The starting design is an antibody Fv modelled against a DUF2188 domain-containing protein from Bacteroidota. All three VH loops reach the target, while the first and third VL loops rest along its strands and adjoining turns.

Target: MKNFHLVHDNGVYKLKKENAQRASKIIDTNKPEAIKVARDFIQNQGGGSLKIHKNGGGFQEERTYPRANDPKQSKG

Starting design: VH: QVQLQQSGPELVKPGVSVKISCKASGYTFSDYPMYWVKQRPGQGLEWIGWIDNDDGSAKYNEKFKGKATLTADTSSSTASMQLSSLTSEDSAVYFCARNPPKEKQYWGQGTSVTVSS VL: DIVLTQSPASLAVSLGQRATISCRASESLLENDYNFLNWYQQKPGQPPKLLIYRASKLASGIPARFSGSGSRTDFTLTINPVEADDVATYYCQQLLKSPTTFGSGTKLEIK

Predicted structure:
Amino acid sequence: MKNFHLVHDNGVYKLKKENAQRASKIIDTNKPEAIKVARDFIQNQGGGSLKIHKNGGGFQEERTYPRANDPKQSKG
Amino acid sequence: QVQLQQSGPELVKPGVSVKISCKASGYTFSDYPMYWVKQRPGQGLEWIGWIDNDDGSAKYNEKFKGKATLTADTSSSTASMQLSSLTSEDSAVYFCARNPPKEKQYWGQGTSVTVSS
Amino acid sequence: DIVLTQSPASLAVSLGQRATISCRASESLLENDYNFLNWYQQKPGQPPKLLIYRASKLASGIPARFSGSGSRTDFTLTINPVEADDVATYYCQQLLKSPTTFGSGTKLEIK
Repeated sequence: MKNFHLVHDNGVYKLKKENAQRASKIIDTNKPEAIKVARDFIQNQGGGSLKIHKNGGGFQEERTYPRANDPKQSKG
Repeated sequence: QVQLQQSGPELVKPGVSVKISCKASGYTFSDYPMYWVKQRPGQGLEWIGWIDNDDGSAKYNEKFKGKATLTADTSSSTASMQLSSLTSEDSAVYFCARNPPKEKQYWGQGTSVTVSS
Repeated sequence: DIVLTQSPASLAVSLGQRATISCRASESLLENDYNFLNWYQQKPGQPPKLLIYRASKLASGIPARFSGSGSRTDFTLTINPVEADDVATYYCQQLLKSPTTFGSGTKLEIK
């Protein structure tokens, strides 16, 4: 299972794969919208978990997302 | 429409505390952090800290730890900053701001604090 | 703390001409192709107003005569053409590292 963290850093949210030094995605929205962007990213990566941090630091909650239904599969 | 309405000016003596309020309207208060900024007369801008208006977590500029305490009350859509043990160095205009970089920034009108002996 | 050095401290520009304001950071502000630098305009008695974010993106409602450029440590705000309404003090701000910090400001006047 792929594990990601959503952390807040000076006005942006960073989506980081667990143990990665660099963010997979920088998200410059409010937190509810940043969570939606992170969900979509994770689902398009084949699913996984998202550990959501409080904006000031520390664990808030964890969500698990299934893989996305791929609308770009072959057209008949 | 989004508004941040700050409490009125404060003229106080050294050593007391003041509480500055920032009442938000026109948007979902808990969805956005609230930033606090200090500006001394004729000088630049200093970031004090920000508070998450949903979970109450805050981050402070180390310079302001012990001076500023940030709180939020979701039921009244009001963020507040308490400044303690005031000195003349605390005389400034203080701003609250809602600041995700991609969306419109909104700032309160500023609250002037004057500490006089 | 990341120090932002603005230059010049003040400038006077004729109406219709170009104004250029520099901001230099003590360390790179680039992460994942994002430059964490904002530009603000502030008029006396008013709060700051965001002009540019991420070094080069025009904020909502800001005229296209404002633009930002640069990367890593060297950033420029350009106002072209300068209009009378542009008389103000301009600040850069870095948002890469806590504490987020501001430049000392550049005062723009019409000559």

Numbering is sequential along each chain. Binder residues are marked VH or VL, and unmarked residues belong to the target. VH Trp50 lies against His8, Asn55 and Gly56, CDR-H3 meets Asp28 and Thr29, and VL Phe36 covers Val12 and Ile26. Every structure and binding outcome here is a computer prediction, not a measurement. Each step applies its swaps to the baseline, the best design so far.

Q: What does VL p.Asn32Val + VL p.Tyr53Phe do?

A: Predicted affinity holds about level. In CDR-L1, valine trades asparagine's hydrogen bond to the Ala23 backbone for nonpolar contact, while the framework ring still only grazes Asp28. A new bond from VL Tyr34 to Asp28 may compensate. The baseline stays.

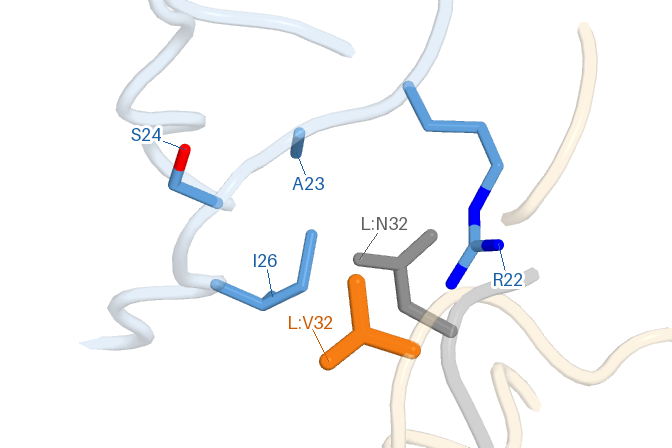
VL p.Asn32Val near Ala23 and Ile26, with the old side chain gray, the new orange and the target blue. Each close-up shows one of several predicted models, with close polar atoms joined by dashes; only those that persist from model to model count as bonds in the text.

Q: How about VH p.Pro100Leu + VH p.Lys102Gly, in CDR-H3?

A: Predicted affinity falls. Leucine meets Asn30 where proline met Thr29, and glycine gives up lysine's contact with Asp28. Removing proline and adding glycine may also loosen the loop.

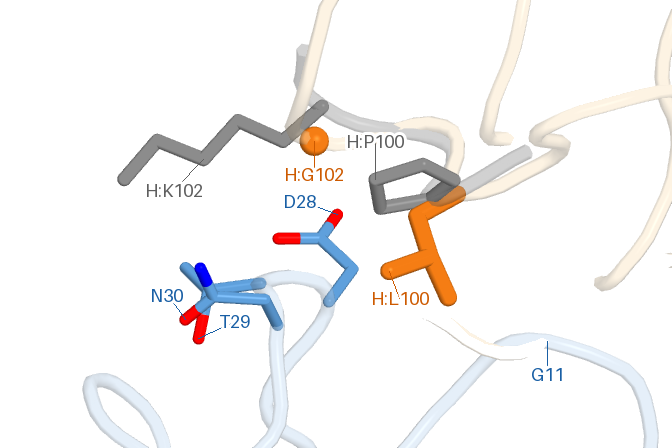
VH p.Pro100Leu + VH p.Lys102Gly near Asp28, Thr29 and Asn30.

Q: What follows from VH p.Ser57Lys + VL p.Arg54Ile?

A: Predicted affinity falls sharply. The CDR-H2 serine hydrogen-bonds to the Gly56 backbone in the baseline, and the CDR-L2 arginine skims Asp28. Lysine may be too long, but the variant cannot be placed reliably, so the cause is uncertain.

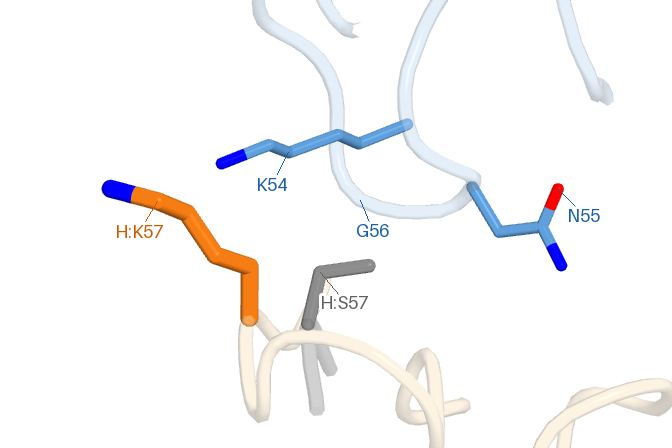
VH p.Ser57Lys beside Lys54, Asn55 and Gly56.

Q: And VH p.Pro101Tyr + VH p.Lys102Arg?

A: The pair lowers predicted affinity. Both original residues touch Asp28. Tyrosine instead reaches Gly11, while arginine bonds to the Asp28 backbone and meets Thr29, which VH Pro100 leaves. Rearranging CDR-H3 may cost more than these contacts return.

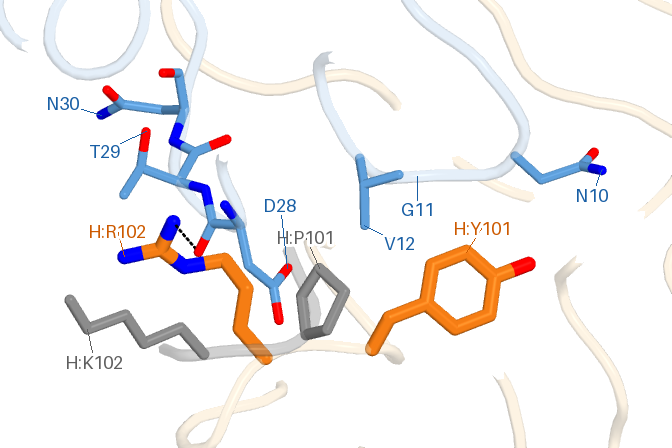
VH p.Pro101Tyr + VH p.Lys102Arg near Gly11, Asp28 and Thr29.

Q: How does VH p.Pro101Arg + VH p.Glu103Asp + VL p.Phe36Met fare?

A: Predicted affinity drops, with no trustworthy pose to explain it. The swaps remove the proline against Asp28 and the flat ring over hydrophobic Val12 and Ile26. The glutamate has no stable contact to lose.

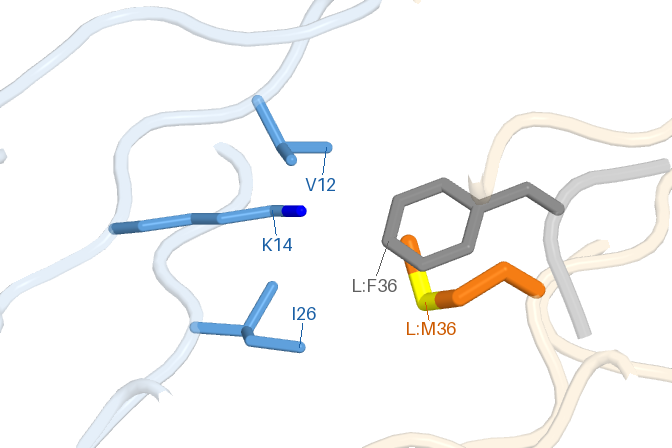
VL p.Phe36Met beside Val12, Lys14 and Ile26.

Q: What happens with VH p.Tyr32Arg + VH p.Asp55Asn + VH p.Lys102Leu?

A: Predicted affinity scarcely moves. Arginine loses tyrosine's hydrogen bond to Asn30, and asparagine keeps the Lys54 contact. Leucine extends lysine's Asp28 contact to Gly11 and Val12, and its backbone bonds to Asp28. Gains and losses plausibly cancel, and nothing is kept.

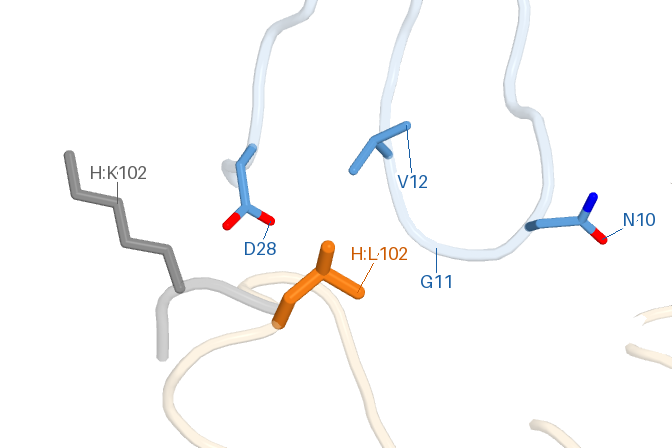
VH p.Lys102Leu near Gly11, Val12 and Asp28, with the old binder overlaid on the new pose.

Q: Where does VH p.Asp55Gly + VH p.Pro100Ser + VL p.Ser98Leu lead?

A: To lower predicted affinity. The smaller VH residues let go of Lys54 and Thr29, and VH Ser57 loses its bond to Gly56. Leucine sits more fully against Asn10 than serine does, apparently without making up the difference.

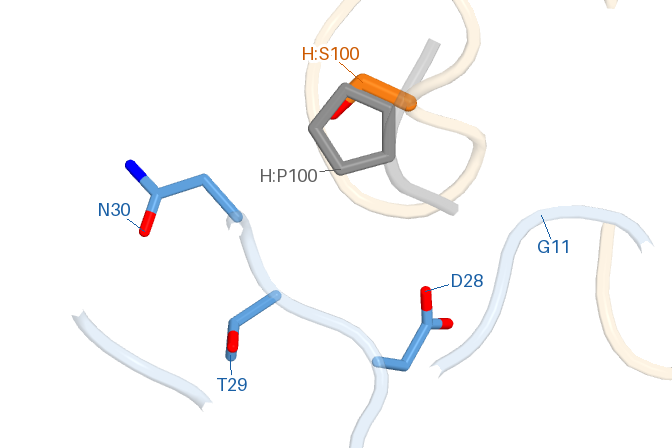
VH p.Pro100Ser near Asp28, Thr29 and Asn30.

Q: What about VH p.Pro101Ser + VL p.Glu31Phe + VL p.Asn32Glu?

A: Predicted affinity falls steeply. The original residues supply contact with Asp28, a salt bridge to Lys14 and a bond to the Ala23 backbone. Phenylalanine cannot form that bridge, but the new pose is too uncertain to assign blame.

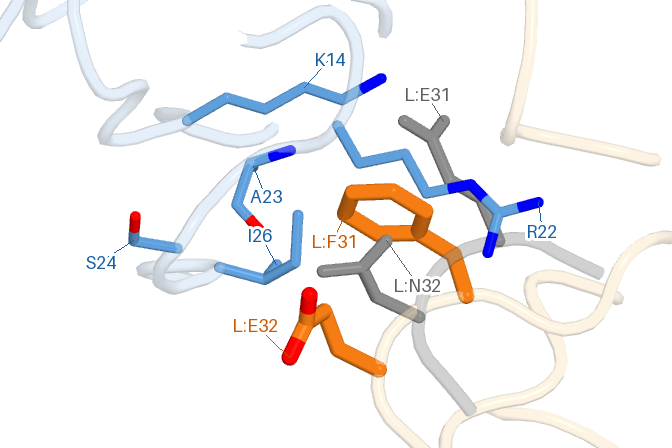
VL p.Glu31Phe + VL p.Asn32Glu near Lys14 and Ala23.

Q: What comes of VH p.Asp31Asn + VL p.Glu31Met + VL p.Leu95Phe?

A: Predicted affinity is much the same, so the baseline stands. Asparagine retains the Pro32 contact, and phenylalanine meets Val12 where leucine met Asn10. Methionine replaces the Lys14 salt bridge with packing against Lys14 and Ile26, suggesting that the charge is replaceable.

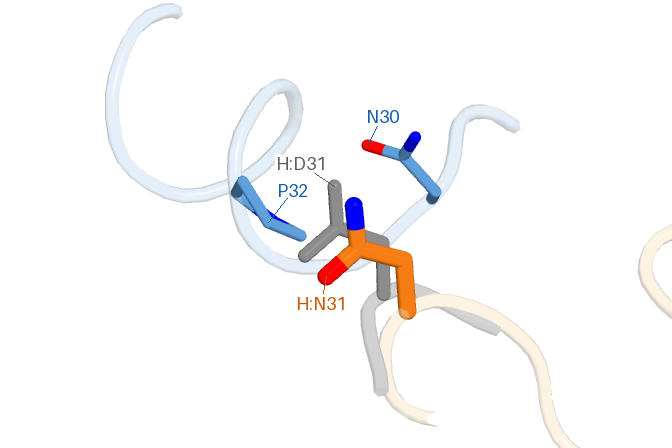
VH p.Asp31Asn beside Asn30 and Pro32.

Q: What does VL p.Asn32Ser + VL p.Thr100Val do?

A: Predicted affinity rises sharply, and both swaps enter the baseline. Serine preserves the bond to the Ala23 backbone with a shorter side chain. In CDR-L3, valine rests against Asn10, where threonine has no lasting contact. Exchanging a hydroxyl for a methyl may improve the fit, but neither swap is tested alone. VH also adjusts, gaining contacts with His8 while giving up those with Pro32 and Lys54.

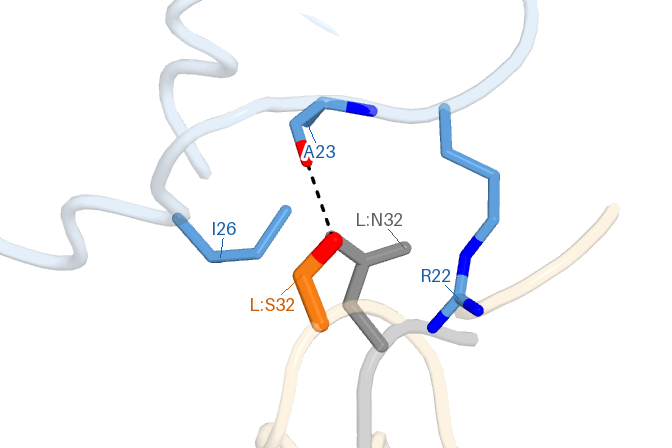
VL p.Asn32Ser near Arg22, Ala23 and Ile26.

Q: How about VH p.Pro33His + VL p.Tyr34Leu + VL p.Leu95Asn?

A: Predicted affinity rises, and all three are carried forward. In CDR-H1, histidine hydrogen-bonds to His8 and Asn55, which proline merely touches. Asparagine keeps the Asn10 contact and adds a bond to its backbone. Leucine stays on Ile26 but forfeits tyrosine's bond to Asp28. Better polar pairing may explain the gain, although the pose also shifts.

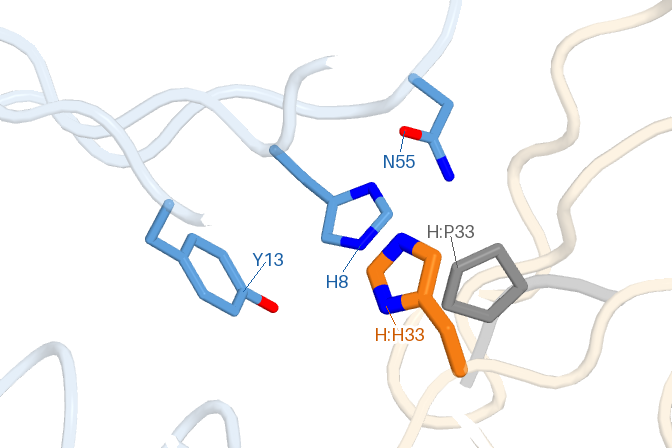
VH p.Pro33His near His8, Tyr13 and Asn55.

Q: And VH p.Ser57Ala + VL p.Tyr53His?

A: There is a large fall in predicted affinity. In this baseline, serine touches Lys54 and hydrogen-bonds with Asn55. Alanine, lacking the hydroxyl, only leans on Asn55, and VH Asp55 loses its salt bridge to Lys31. Histidine grazes Asp28 as tyrosine does, making the serine swap the likelier cause.

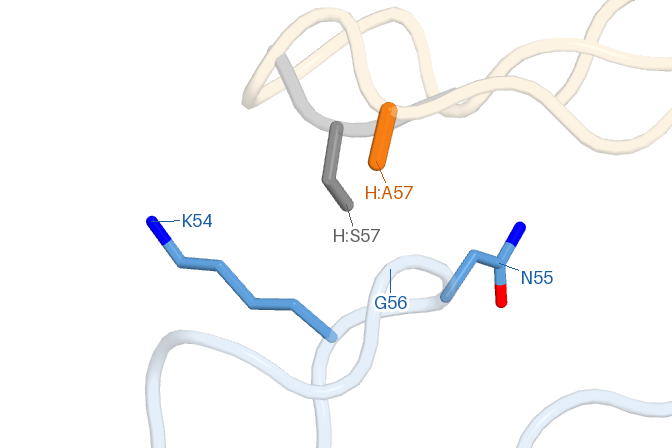
VH p.Ser57Ala beside Lys54, Asn55 and Gly56.

Q: What happens with VL p.Leu34Ile + VL p.Ser98Tyr?

A: Predicted affinity drops steeply. The local contacts do not explain it: isoleucine still meets Ile26, and tyrosine, like serine, only brushes Asn10. Farther away, VH Trp50 leaves Gly11 and VH Lys59 leaves Asn55.

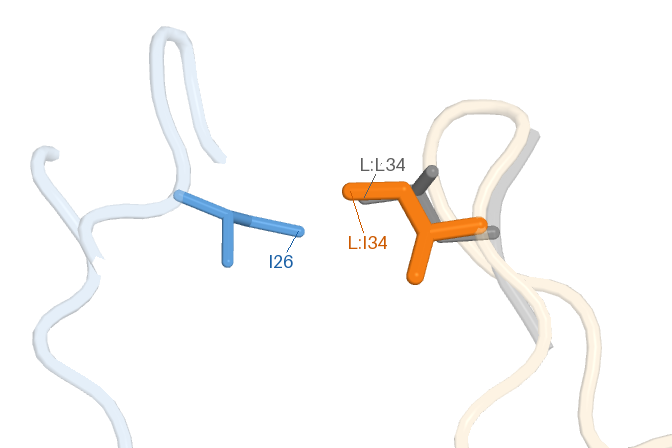
VL p.Leu34Ile beside Ile26.

Q: How does VH p.Asp52Tyr + VH p.Ala58Met + VL p.Val100Asn fare?

A: Predicted affinity goes down. Tyrosine lies against Lys31 and Asn55 but sacrifices aspartate's salt bridge to Lys31, a plausible cost. Methionine loses alanine's faint contacts with Asn55 and Gly56, and asparagine exchanges valine's packing against Asn10 for a hydrogen bond.

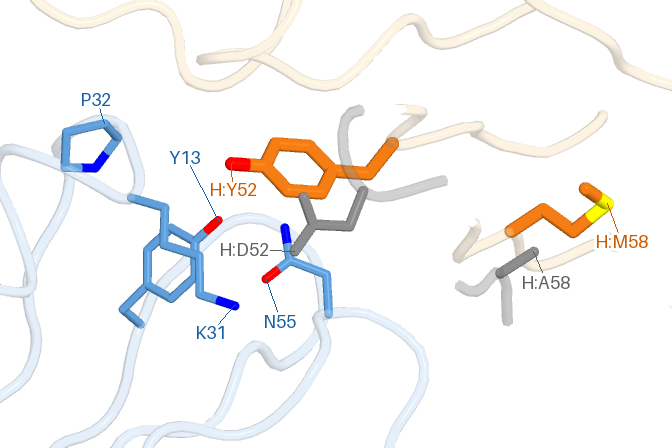
VH p.Asp52Tyr + VH p.Ala58Met near Lys31 and Asn55.

Q: What follows from VH p.His33Pro + VL p.Ser32Arg + VL p.Asn95Leu?

A: Predicted affinity falls. Restoring proline and leucine removes hydrogen bonds to His8, Asn55 and the Asn10 backbone. Arginine bonds to the Ala23 backbone and contacts Ile26, both of which serine now only skims, but this seems insufficient.

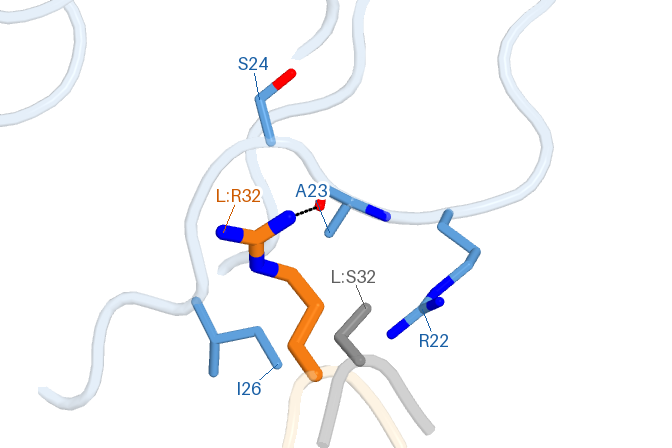
VL p.Ser32Arg near Arg22, Ala23 and Ile26.

Q: What about VH p.Tyr32Val + VH p.Ala58Asn + VL p.Asp33Glu?

A: Predicted affinity ends up far lower. Valine loses tyrosine's packing and hydrogen bond with Asn30, while asparagine stays marginal near Gly56. Glutamate keeps aspartate's charge yet loses its salt bridge to Arg22, suggesting that length matters to that pairing.

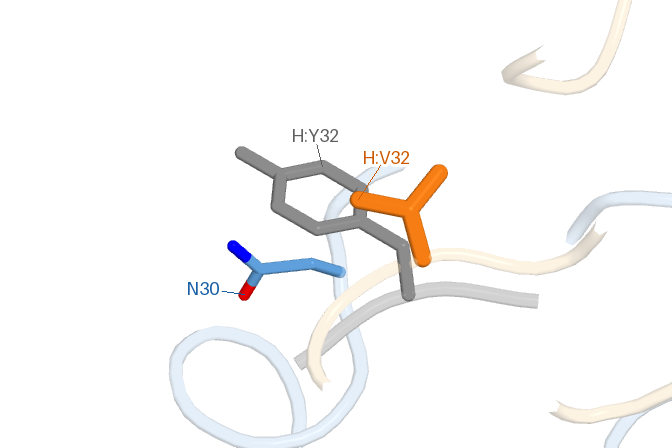
VH p.Tyr32Val beside Asn30.

Q: Where does VL p.Ser32Arg + VL p.Asn95Leu + VL p.Ser98Phe lead?

A: To a fall in predicted affinity. Arginine again gains the Ala23 backbone bond, leucine again loses the Asn10 backbone bond, and phenylalanine stays as peripheral as serine. VH His33 is intact this time, pointing toward a role for VL Asn95, though arginine could contribute to both falls.

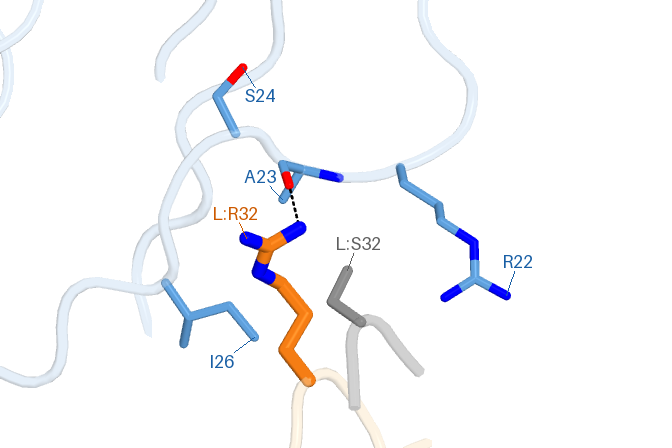
VL p.Ser32Arg beside Ala23, Ser24 and Ile26.

Q: What does VH p.Asp54Leu + VH p.Ser57Trp do?

A: Predicted affinity falls sharply. Leucine cannot reproduce aspartate's salt bridge to Lys31 or its hydrogen bond to Gln60, and tryptophan may crowd serine's place beside Asn55. With no reliable pose, this reading remains tentative.

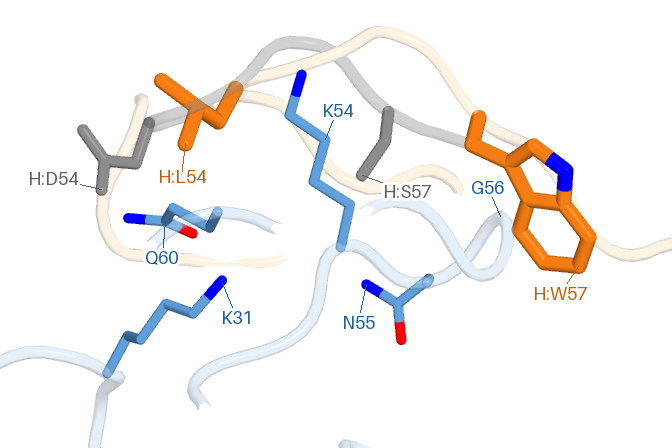
VH p.Asp54Leu + VH p.Ser57Trp near Lys31, Asn55 and Gln60.

The best design overall carries VH p.Pro33His + VL p.Asn32Ser + VL p.Tyr34Leu + VL p.Leu95Asn + VL p.Thr100Val. Its predicted affinity is far above the start's, and its interface is modelled with confidence.

Final design: VH: QVQLQQSGPELVKPGVSVKISCKASGYTFSDYHMYWVKQRPGQGLEWIGWIDNDDGSAKYNEKFKGKATLTADTSSSTASMQLSSLTSEDSAVYFCARNPPKEKQYWGQGTSVTVSS VL: DIVLTQSPASLAVSLGQRATISCRASESLLESDLNFLNWYQQKPGQPPKLLIYRASKLASGIPARFSGSGSRTDFTLTINPVEADDVATYYCQQNLKSPVTFGSGTKLEIK

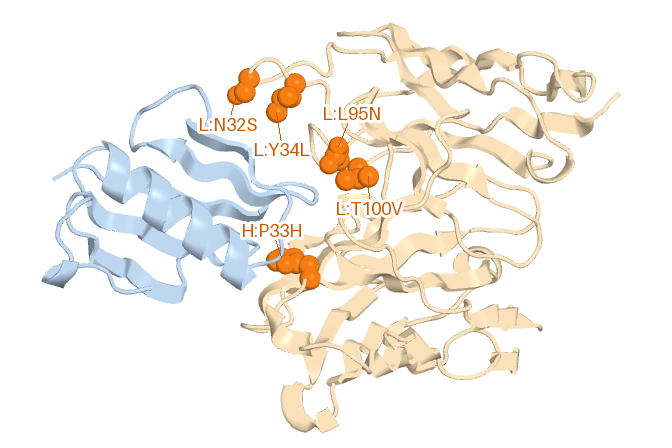
The final complex, with the target pale blue, the binder pale orange and the changed side chains as orange spheres.

Because the swaps come in groups, individual roles remain inferences. The predictions favor hydrogen-bonding partners for His8, Asn10 and Asn55: histidine at VH 33, asparagine at VL 95 and a small serine at VH 57. They favor acidic VH Asp52, VH Asp54 and VH Asp55 around Lys31, and VL Asp33 opposite Arg22. Packing comes from VH Tyr32 and VH Pro100 around Asn30, VH Trp50 and VL Val100 around Asn10, and VL Leu34 and VL Phe36 over Ile26.

They disfavor replacing VH Ser57 or the CDR-H3 prolines, stripping negative charge from around Lys31, and adding bulk at VL 98. Even conservative swaps deserve caution, since keeping a side chain's charge need not keep its contact.